Interviewer: A lone tyrosine sits among charged side chains and methionines at a helical site on our target, tubulin-specific chaperone A from Agaricales. The binder is a nanobody, numbered sequentially along its chain.

Target: MSDDIPSIKRQLKIKTGAVSRLWKEYNMYRKEAEEQKVKVDKMIADAGDEYEIRNAQRILAESEKMIEDTSSRVGKAAVDLREIVVVAKQHPEILDDEEYLKAQEVLQESNL

Starting binder: EVQLVESGGGLVQAGGSLRLSCVASGIDVGRYRIAWYRQPPGNERDWVATIFLARIEYADSVKGRFTVSRDNAKNTLYLQMNSLEPEDTATYYCWDEIDEIWGQGTLVTVSS

Modelled complex:
């Protein structure tokens, strides 16, 4: 399979978009888990109702599971993107292309 | 491309019930923070409810009367509205917080 320049640019765009979207999801779950942890810690400190605390902890655990899942997916998408970035680097005319530059930016921002 | 399509609105007498649907494409309703909003005639959009994972939050004005649920297999979010009041008259929208995308809305009219 030859990877011509239009095909490389198209793959850069698609795979960059995939990483970028997953990174936003990861940050959303992380923010949710941080906020929920604050709630749980306060309920414990206030000696709140045992059943309400247990339910709040279950909600927190669900967010933490989604962080783990999304982190794994970001990693896999980033590998795919890095592979096409390696191919792109064989073509000097691509190095100034906006899709290539965006791919590099997204990889730097989403490094876990 | 992310798309949200609301349906199920209509004319109902006070005290009645309606179920609204929000069908999503391009996102997974089970993974995203999605909200219902409503816009009464001549007014701004008001928050109604938010669902994220196991956590559901409601505006005080609808607690006990409205219930959010989802069907992940159909990628659909529901708003069950009971004990409707004329003040519930509005165009109802679903909102995707990550992509900042609104649906087109579905009109609910509650007559006395």
């Amino acid at each position: 399979m030859s990877d011509d320049i239009p095909s490389i640019k198209r793959q850069l765009k698609i795979k960059t978009g995939a990483v970028s979207r997953l990174w936003k999801e990861y940050n959303m779950y992380r923010k949710e888990a941080e906020e929920q942890k604050v709630k749980v810690d306060k309920m414990i400190a206030d000696a709140g109702d045992e059943y309400e605390i247990r339910n709040a902890q279950r909600i927190l655990a669900e967010s933490e599971k989604m962080i783990e899942d999304t982190s794994s997916r970001v990693g896999k998408a980033a590998v795919d993107l890095r592979e096409i970035v390696v191919v792109a680097k064989q073509h000097p005319e691509i190095l100034d292309d906006e899709e290539y530059l965006k791919a590099q930016e997204v990889l730097q921002e989403s490094n876990l | 491309e992310v798309q949200l399509v609301e349906s199920g609105g209509g004319l109902v007498q006070a005290g009645g019930s309606l179920r609204l649907s929000c069908v999503a494409s391009g996102i997974d309703v089970g993974r995203y923070r999605i909200a219902w909003y409503r816009q009464p005639p001549g007014n701004e959009r008001d928050w109604v409810a938010t669902i994220f994972l196991a956590r559901i939050e409601y505006a005080d004005s609808v607690k006990g009367r409205f219930t959010v649920s989802r069907d992940n297999a159909k990628n659909t979010l529901y708003l069950q509205m009971n004990s409707l009041e004329p003040e519930d008259t509005a165009t109802y929208y679903c909102w995707d917080e990550i992509d900042e995308i609104w649906g087109q809305g579905t009109l609910v009219t509650v007559s006395s």

What kind of evidence do we have?

Designer: Every structure and outcome here is a computed prediction, untested by experiment. Each mutant is compared with the working design, the best one so far.

Interviewer: Does p.Gly26Leu make the binder stick better?

Designer: No, predicted binding stays roughly where it was. Neither residue makes steady contact from this CDR1 position. Elsewhere, binder Glu97 meets target Met28, and binder Tyr32 loses its hydrogen bond to target Glu25. Glycine stays.

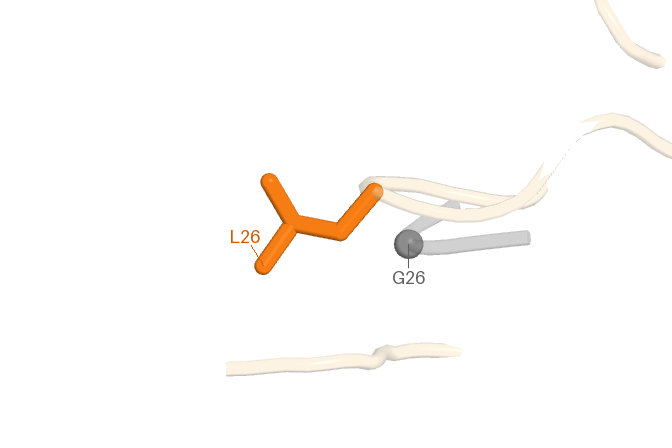
The p.Gly26Leu swap, old side chain gray and new orange; target residues, blue in close-ups, are too distant to appear here. The close-ups each come from a single predicted structure, whose polar contacts are dashed; the text follows the consensus of the predictions, so the two can differ.

Interviewer: Does p.Asp99His improve or worsen binding?

Designer: Neither; it looks neutral in the prediction. Histidine, like aspartate, only grazes target Arg21 from CDR3, and the swap is not kept.

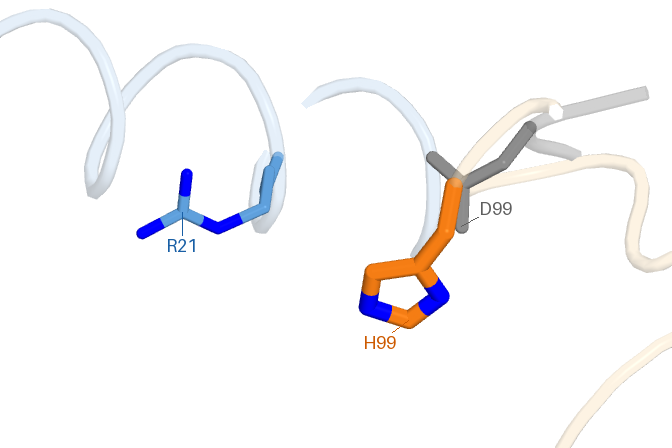
The p.Asp99His swap beside target Arg21.

Interviewer: Characterise the effect of p.Leu53Arg.

Designer: Unfavourable: predicted binding suffers, so leucine stays. From CDR2 it rests against target Tyr29, Glu62, Ser63 and Met66. The mutant cannot be placed reliably, but a long, charged side chain may suit this partly greasy patch poorly.

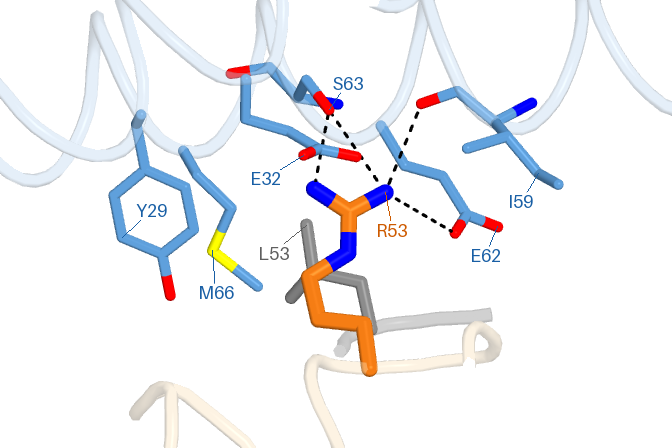
The p.Leu53Arg swap with target Tyr29, Glu62, Ser63 and Met66.

Interviewer: Does p.Arg31Ile impair binding?

Designer: Yes, modelled binding is impaired. This CDR1 arginine forms salt bridges with target Glu25 and Asp69, hydrogen-bonds to Thr70 and touches Met66. The mutant's placement is uncertain, but isoleucine cannot pair with acids, which probably matters. Arginine stays.

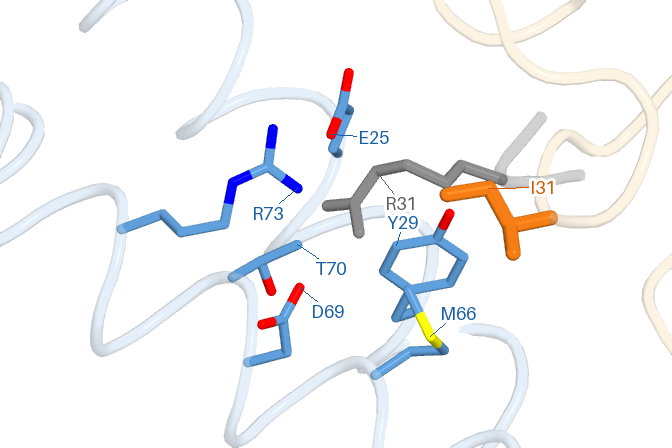
The p.Arg31Ile swap with target Glu25, Met66, Asp69 and Thr70.

Interviewer: True or false: p.Asp99Tyr changes binding very little.

Designer: True, as predicted. Tyrosine leans on target Arg21, which aspartate only brushes, and binder Ala54 reaches target Ile59. The added contact brings no evident benefit, so the working design stands.

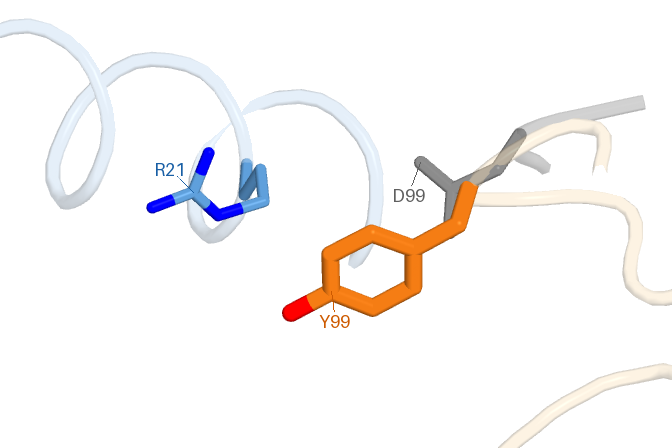
The p.Asp99Tyr swap beside target Arg21.

Interviewer: Does p.Arg55Asn give a better grip?

Designer: No, computed binding is about the same. In CDR2, a salt bridge to target Glu32 becomes a hydrogen bond, and asparagine also touches target Ile59. The charge seems replaceable, though arginine is retained.

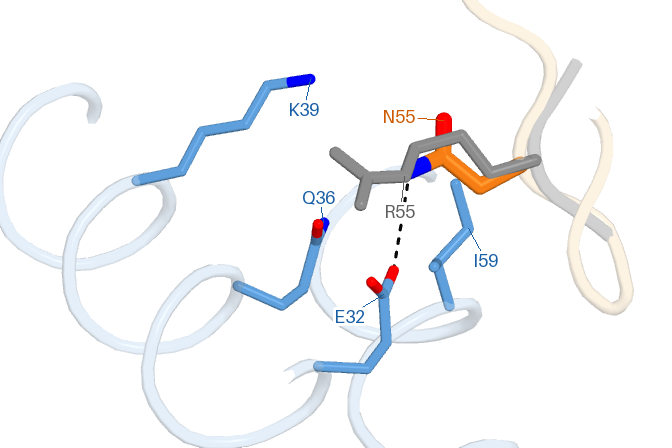
The p.Arg55Asn swap with target Glu32, Gln36, Lys39 and Ile59.

Interviewer: Is binding better or worse with p.Arg31Tyr?

Designer: Worse, in the prediction, and no dependable bound arrangement emerges. Tyrosine offers bulk and a hydroxyl but, like isoleucine, no positive charge for target Glu25 and Asp69, the likely shared problem. Arginine remains.

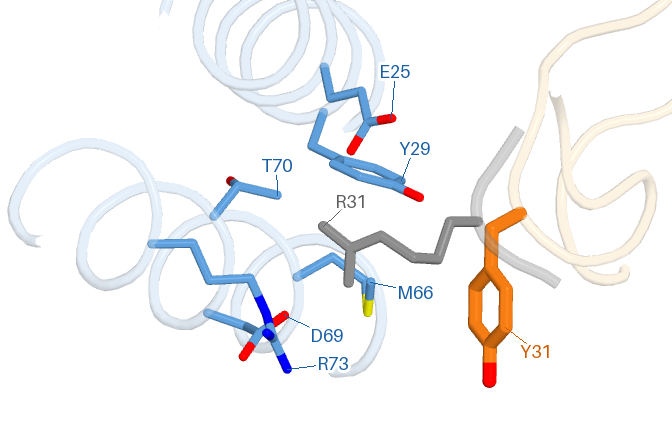
The p.Arg31Tyr swap with target Glu25, Tyr29, Asp69 and Arg73.

Interviewer: How would you characterise p.Ile98Leu?

Designer: Favourable: predicted binding improves, and leucine joins the working design. In CDR3, isoleucine lies against target Lys24, Glu25 and Met28, while leucine keeps Lys24 and Met28. Those contacts don't explain the gain; perhaps branching farther from the backbone fits better.

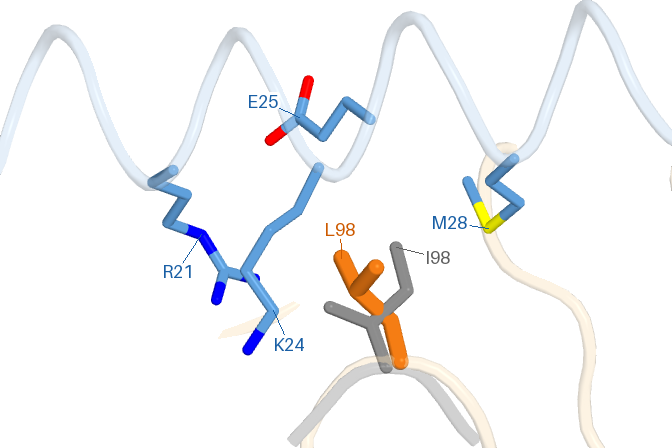
The p.Ile98Leu swap with target Arg21, Lys24, Glu25 and Met28.

Interviewer: Does p.Phe52Met impair binding?

Designer: No, it improves modelled binding and is kept. Either CDR2 side chain covers target Met28, Tyr29 and Glu32, but flexible methionine may settle more easily than a rigid ring. Binder Glu97 also gains a salt bridge to target Lys31, and binder Arg55 no longer sits near the like charge of target Lys39.

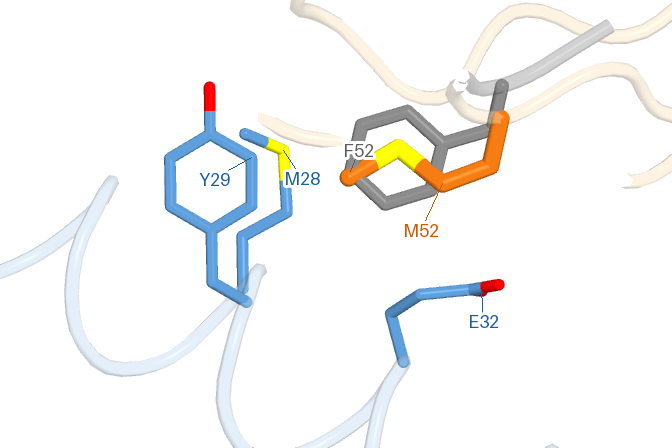
The p.Phe52Met swap with target Met28, Tyr29 and Glu32.

Interviewer: True or false: p.Tyr32Gly makes little difference.

Designer: False; predicted binding improves, and glycine is carried forward. The binder's CDR1 tyrosine touches and hydrogen-bonds to target Arg21 and Glu25. Glycine instead makes a backbone hydrogen bond to target Tyr29, the site's lone tyrosine, taking over that role from binder Arg31.

Binder Ile27 now meets target Arg21, and binder Arg31 settles against target Glu25, although binder Met52 leaves target Tyr29 and binder Arg33 loses a salt bridge to target Glu35. Removing the ring may let the loop seat better.

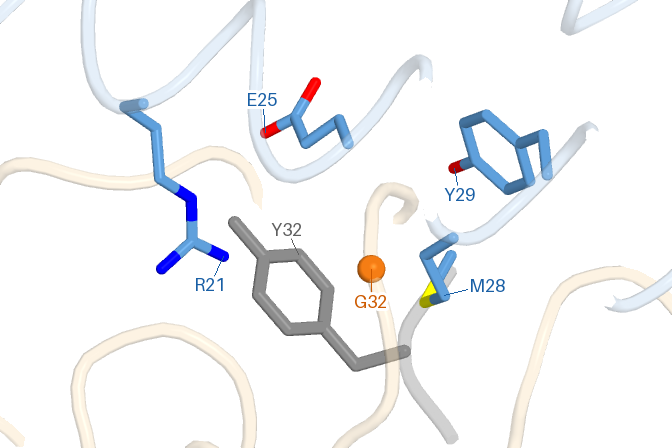
The p.Tyr32Gly swap with target Arg21, Glu25, Met28 and Tyr29.

Interviewer: Does p.Leu98Asn make the binder stick better?

Designer: No, it makes predicted binding far worse. Leucine by now spans target Arg21, Lys24, Glu25 and Met28; asparagine keeps only Lys24, and some CDR1 contacts go too. Methionine and the carbon stems of charged residues offer a greasy surface, probably a poor match for a polar amide. Leucine stays.

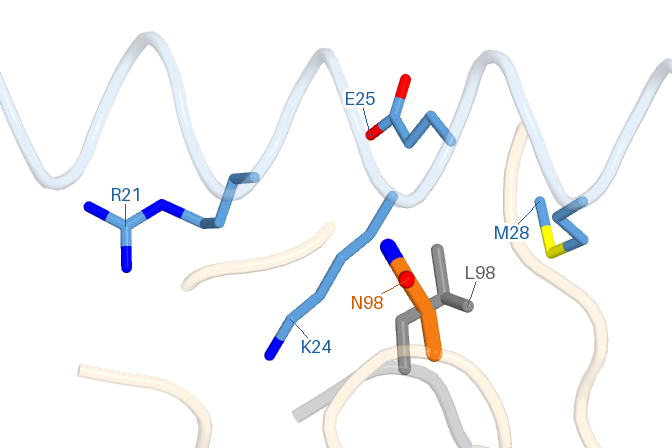
The p.Leu98Asn swap with target Arg21, Lys24, Glu25 and Met28.

Interviewer: Does p.Ile27Asp improve or worsen binding?

Designer: It worsens computed binding, so isoleucine stays in CDR1. Aspartate replaces packing against target Arg21 with a salt bridge, but binder Asp99 loses its bridge to target Lys24, and binder Arg55 its hydrogen bond to target Gln36. The new charge pair apparently fails to repay those losses.

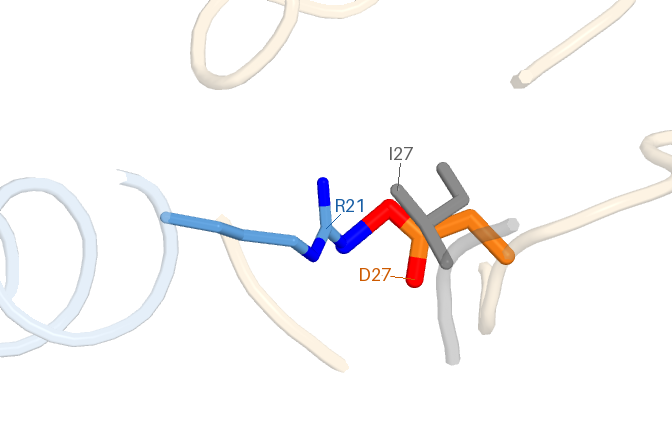
The p.Ile27Asp swap beside target Arg21.

Interviewer: Characterise the effect of p.Asp99Asn.

Designer: Unfavourable: binding is expected to suffer. In the current working design, this aspartate forms salt bridges with target Arg21 and Lys24, whereas asparagine scarcely reaches Arg21. Their similar sizes point to charge as the cause, and the neutral swaps here predate those bridges. Aspartate stays.

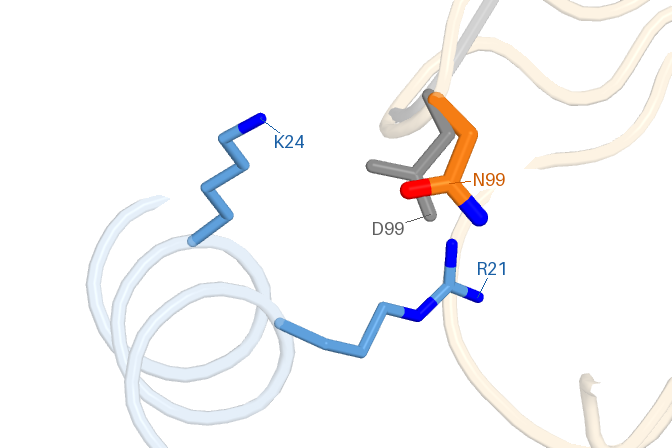
The p.Asp99Asn swap with target Arg21 and Lys24.

Interviewer: Does p.Ala54Ser impair binding?

Designer: No, predicted binding improves, and serine is adopted. It keeps this CDR2 position's backbone hydrogen bond to target Glu62, while its hydroxyl bonds to target Arg58 and Glu62. That plausibly outweighs binder Arg55 losing its hydrogen bond to target Gln36.

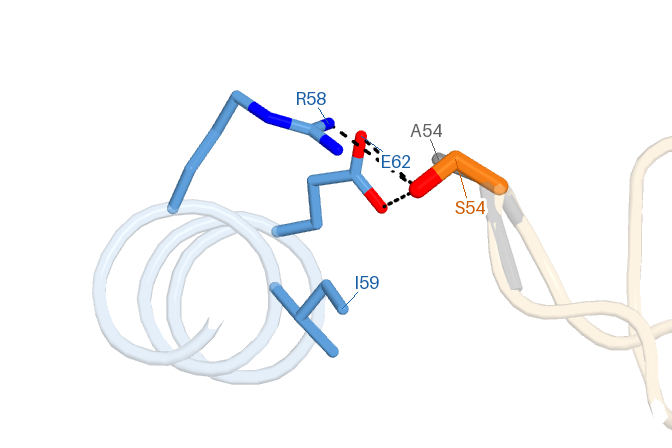
The p.Ala54Ser swap with target Arg58, Ile59 and Glu62.

Interviewer: True or false: p.Asp99Pro changes binding very little.

Designer: False; modelled binding deteriorates sharply. The salt bridges to target Arg21 and Lys24 vanish, and proline finds no lasting contact. Binder Ile27, Arg31 and Arg33 also lose packing, so proline's constrained backbone may disturb the wider fit. The swap is dropped.

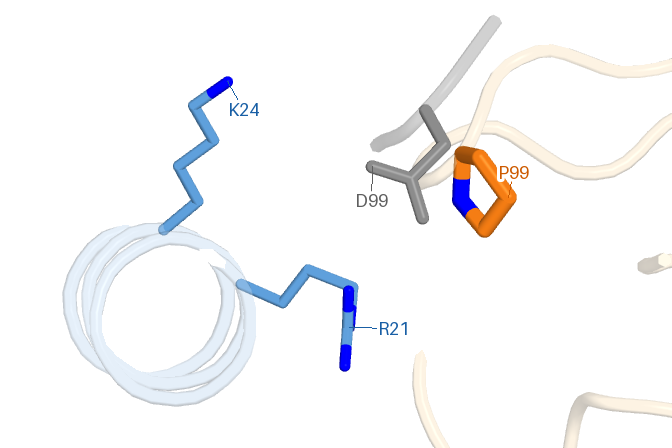
The p.Asp99Pro swap with target Arg21 and Lys24.

Interviewer: Does p.Arg31Ile help the present working design stick better?

Designer: No, predicted binding is far worse. Isoleucine nestles against target Glu25, Tyr29, Met66 and Arg73, but the salt bridges to Glu25 and Asp69 disappear, as does binder Gly32's bond to target Tyr29. Even with a new bridge from binder Asp28 to target Arg73, packing seems unable to replace arginine's charge. Arginine stays.

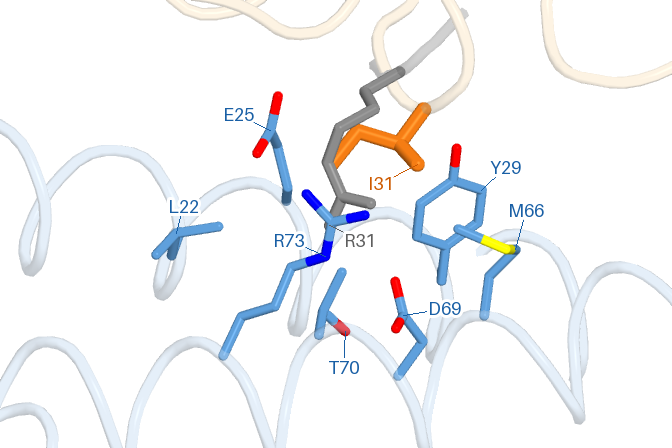
The p.Arg31Ile swap with target Glu25, Tyr29, Met66, Asp69 and Arg73.

Interviewer: Which design comes out best overall?

Designer: The one combining p.Ile98Leu, p.Phe52Met, p.Tyr32Gly and p.Ala54Ser. It is predicted to bind far better than the starting binder, with a confidently modelled interface.

Final binder: EVQLVESGGGLVQAGGSLRLSCVASGIDVGRGRIAWYRQPPGNERDWVATIMLSRIEYADSVKGRFTVSRDNAKNTLYLQMNSLEPEDTATYYCWDELDEIWGQGTLVTVSS

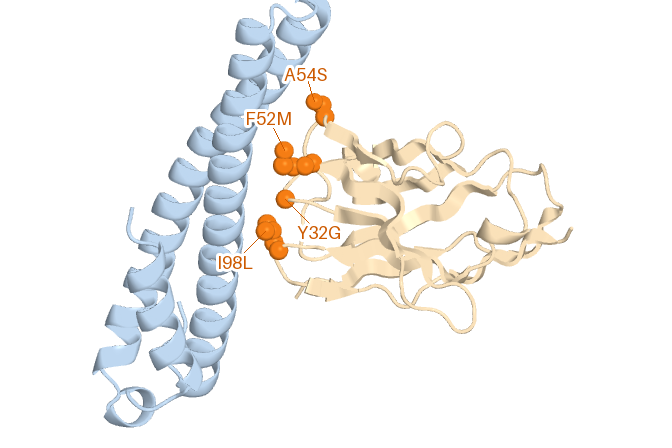
The final complex, target pale blue and binder pale orange, with side chains that differ from the start as orange spheres.

Interviewer: What does this target want from a binder?

Designer: The predictions favour matched charges around a nonpolar centre. Binder Arg31 supplies positive charge for target Glu25 and Asp69, and binder Asp99, in the later designs, negative charge for target Arg21 and Lys24. Hydrophobic binder residues Met52, Leu53 and Leu98 cover the surface around target Met28, Tyr29 and Met66, while binder Ile27 rests on target Arg21. Small residues complete the binder's fit: glycine at 32 and a hydrogen-bonding serine at 54.

In the binder, the predictions argue against removing the charge at 31, putting asparagine or proline at 99 once its bridges form, and bringing charged or polar side chains to 27, 53 or 98.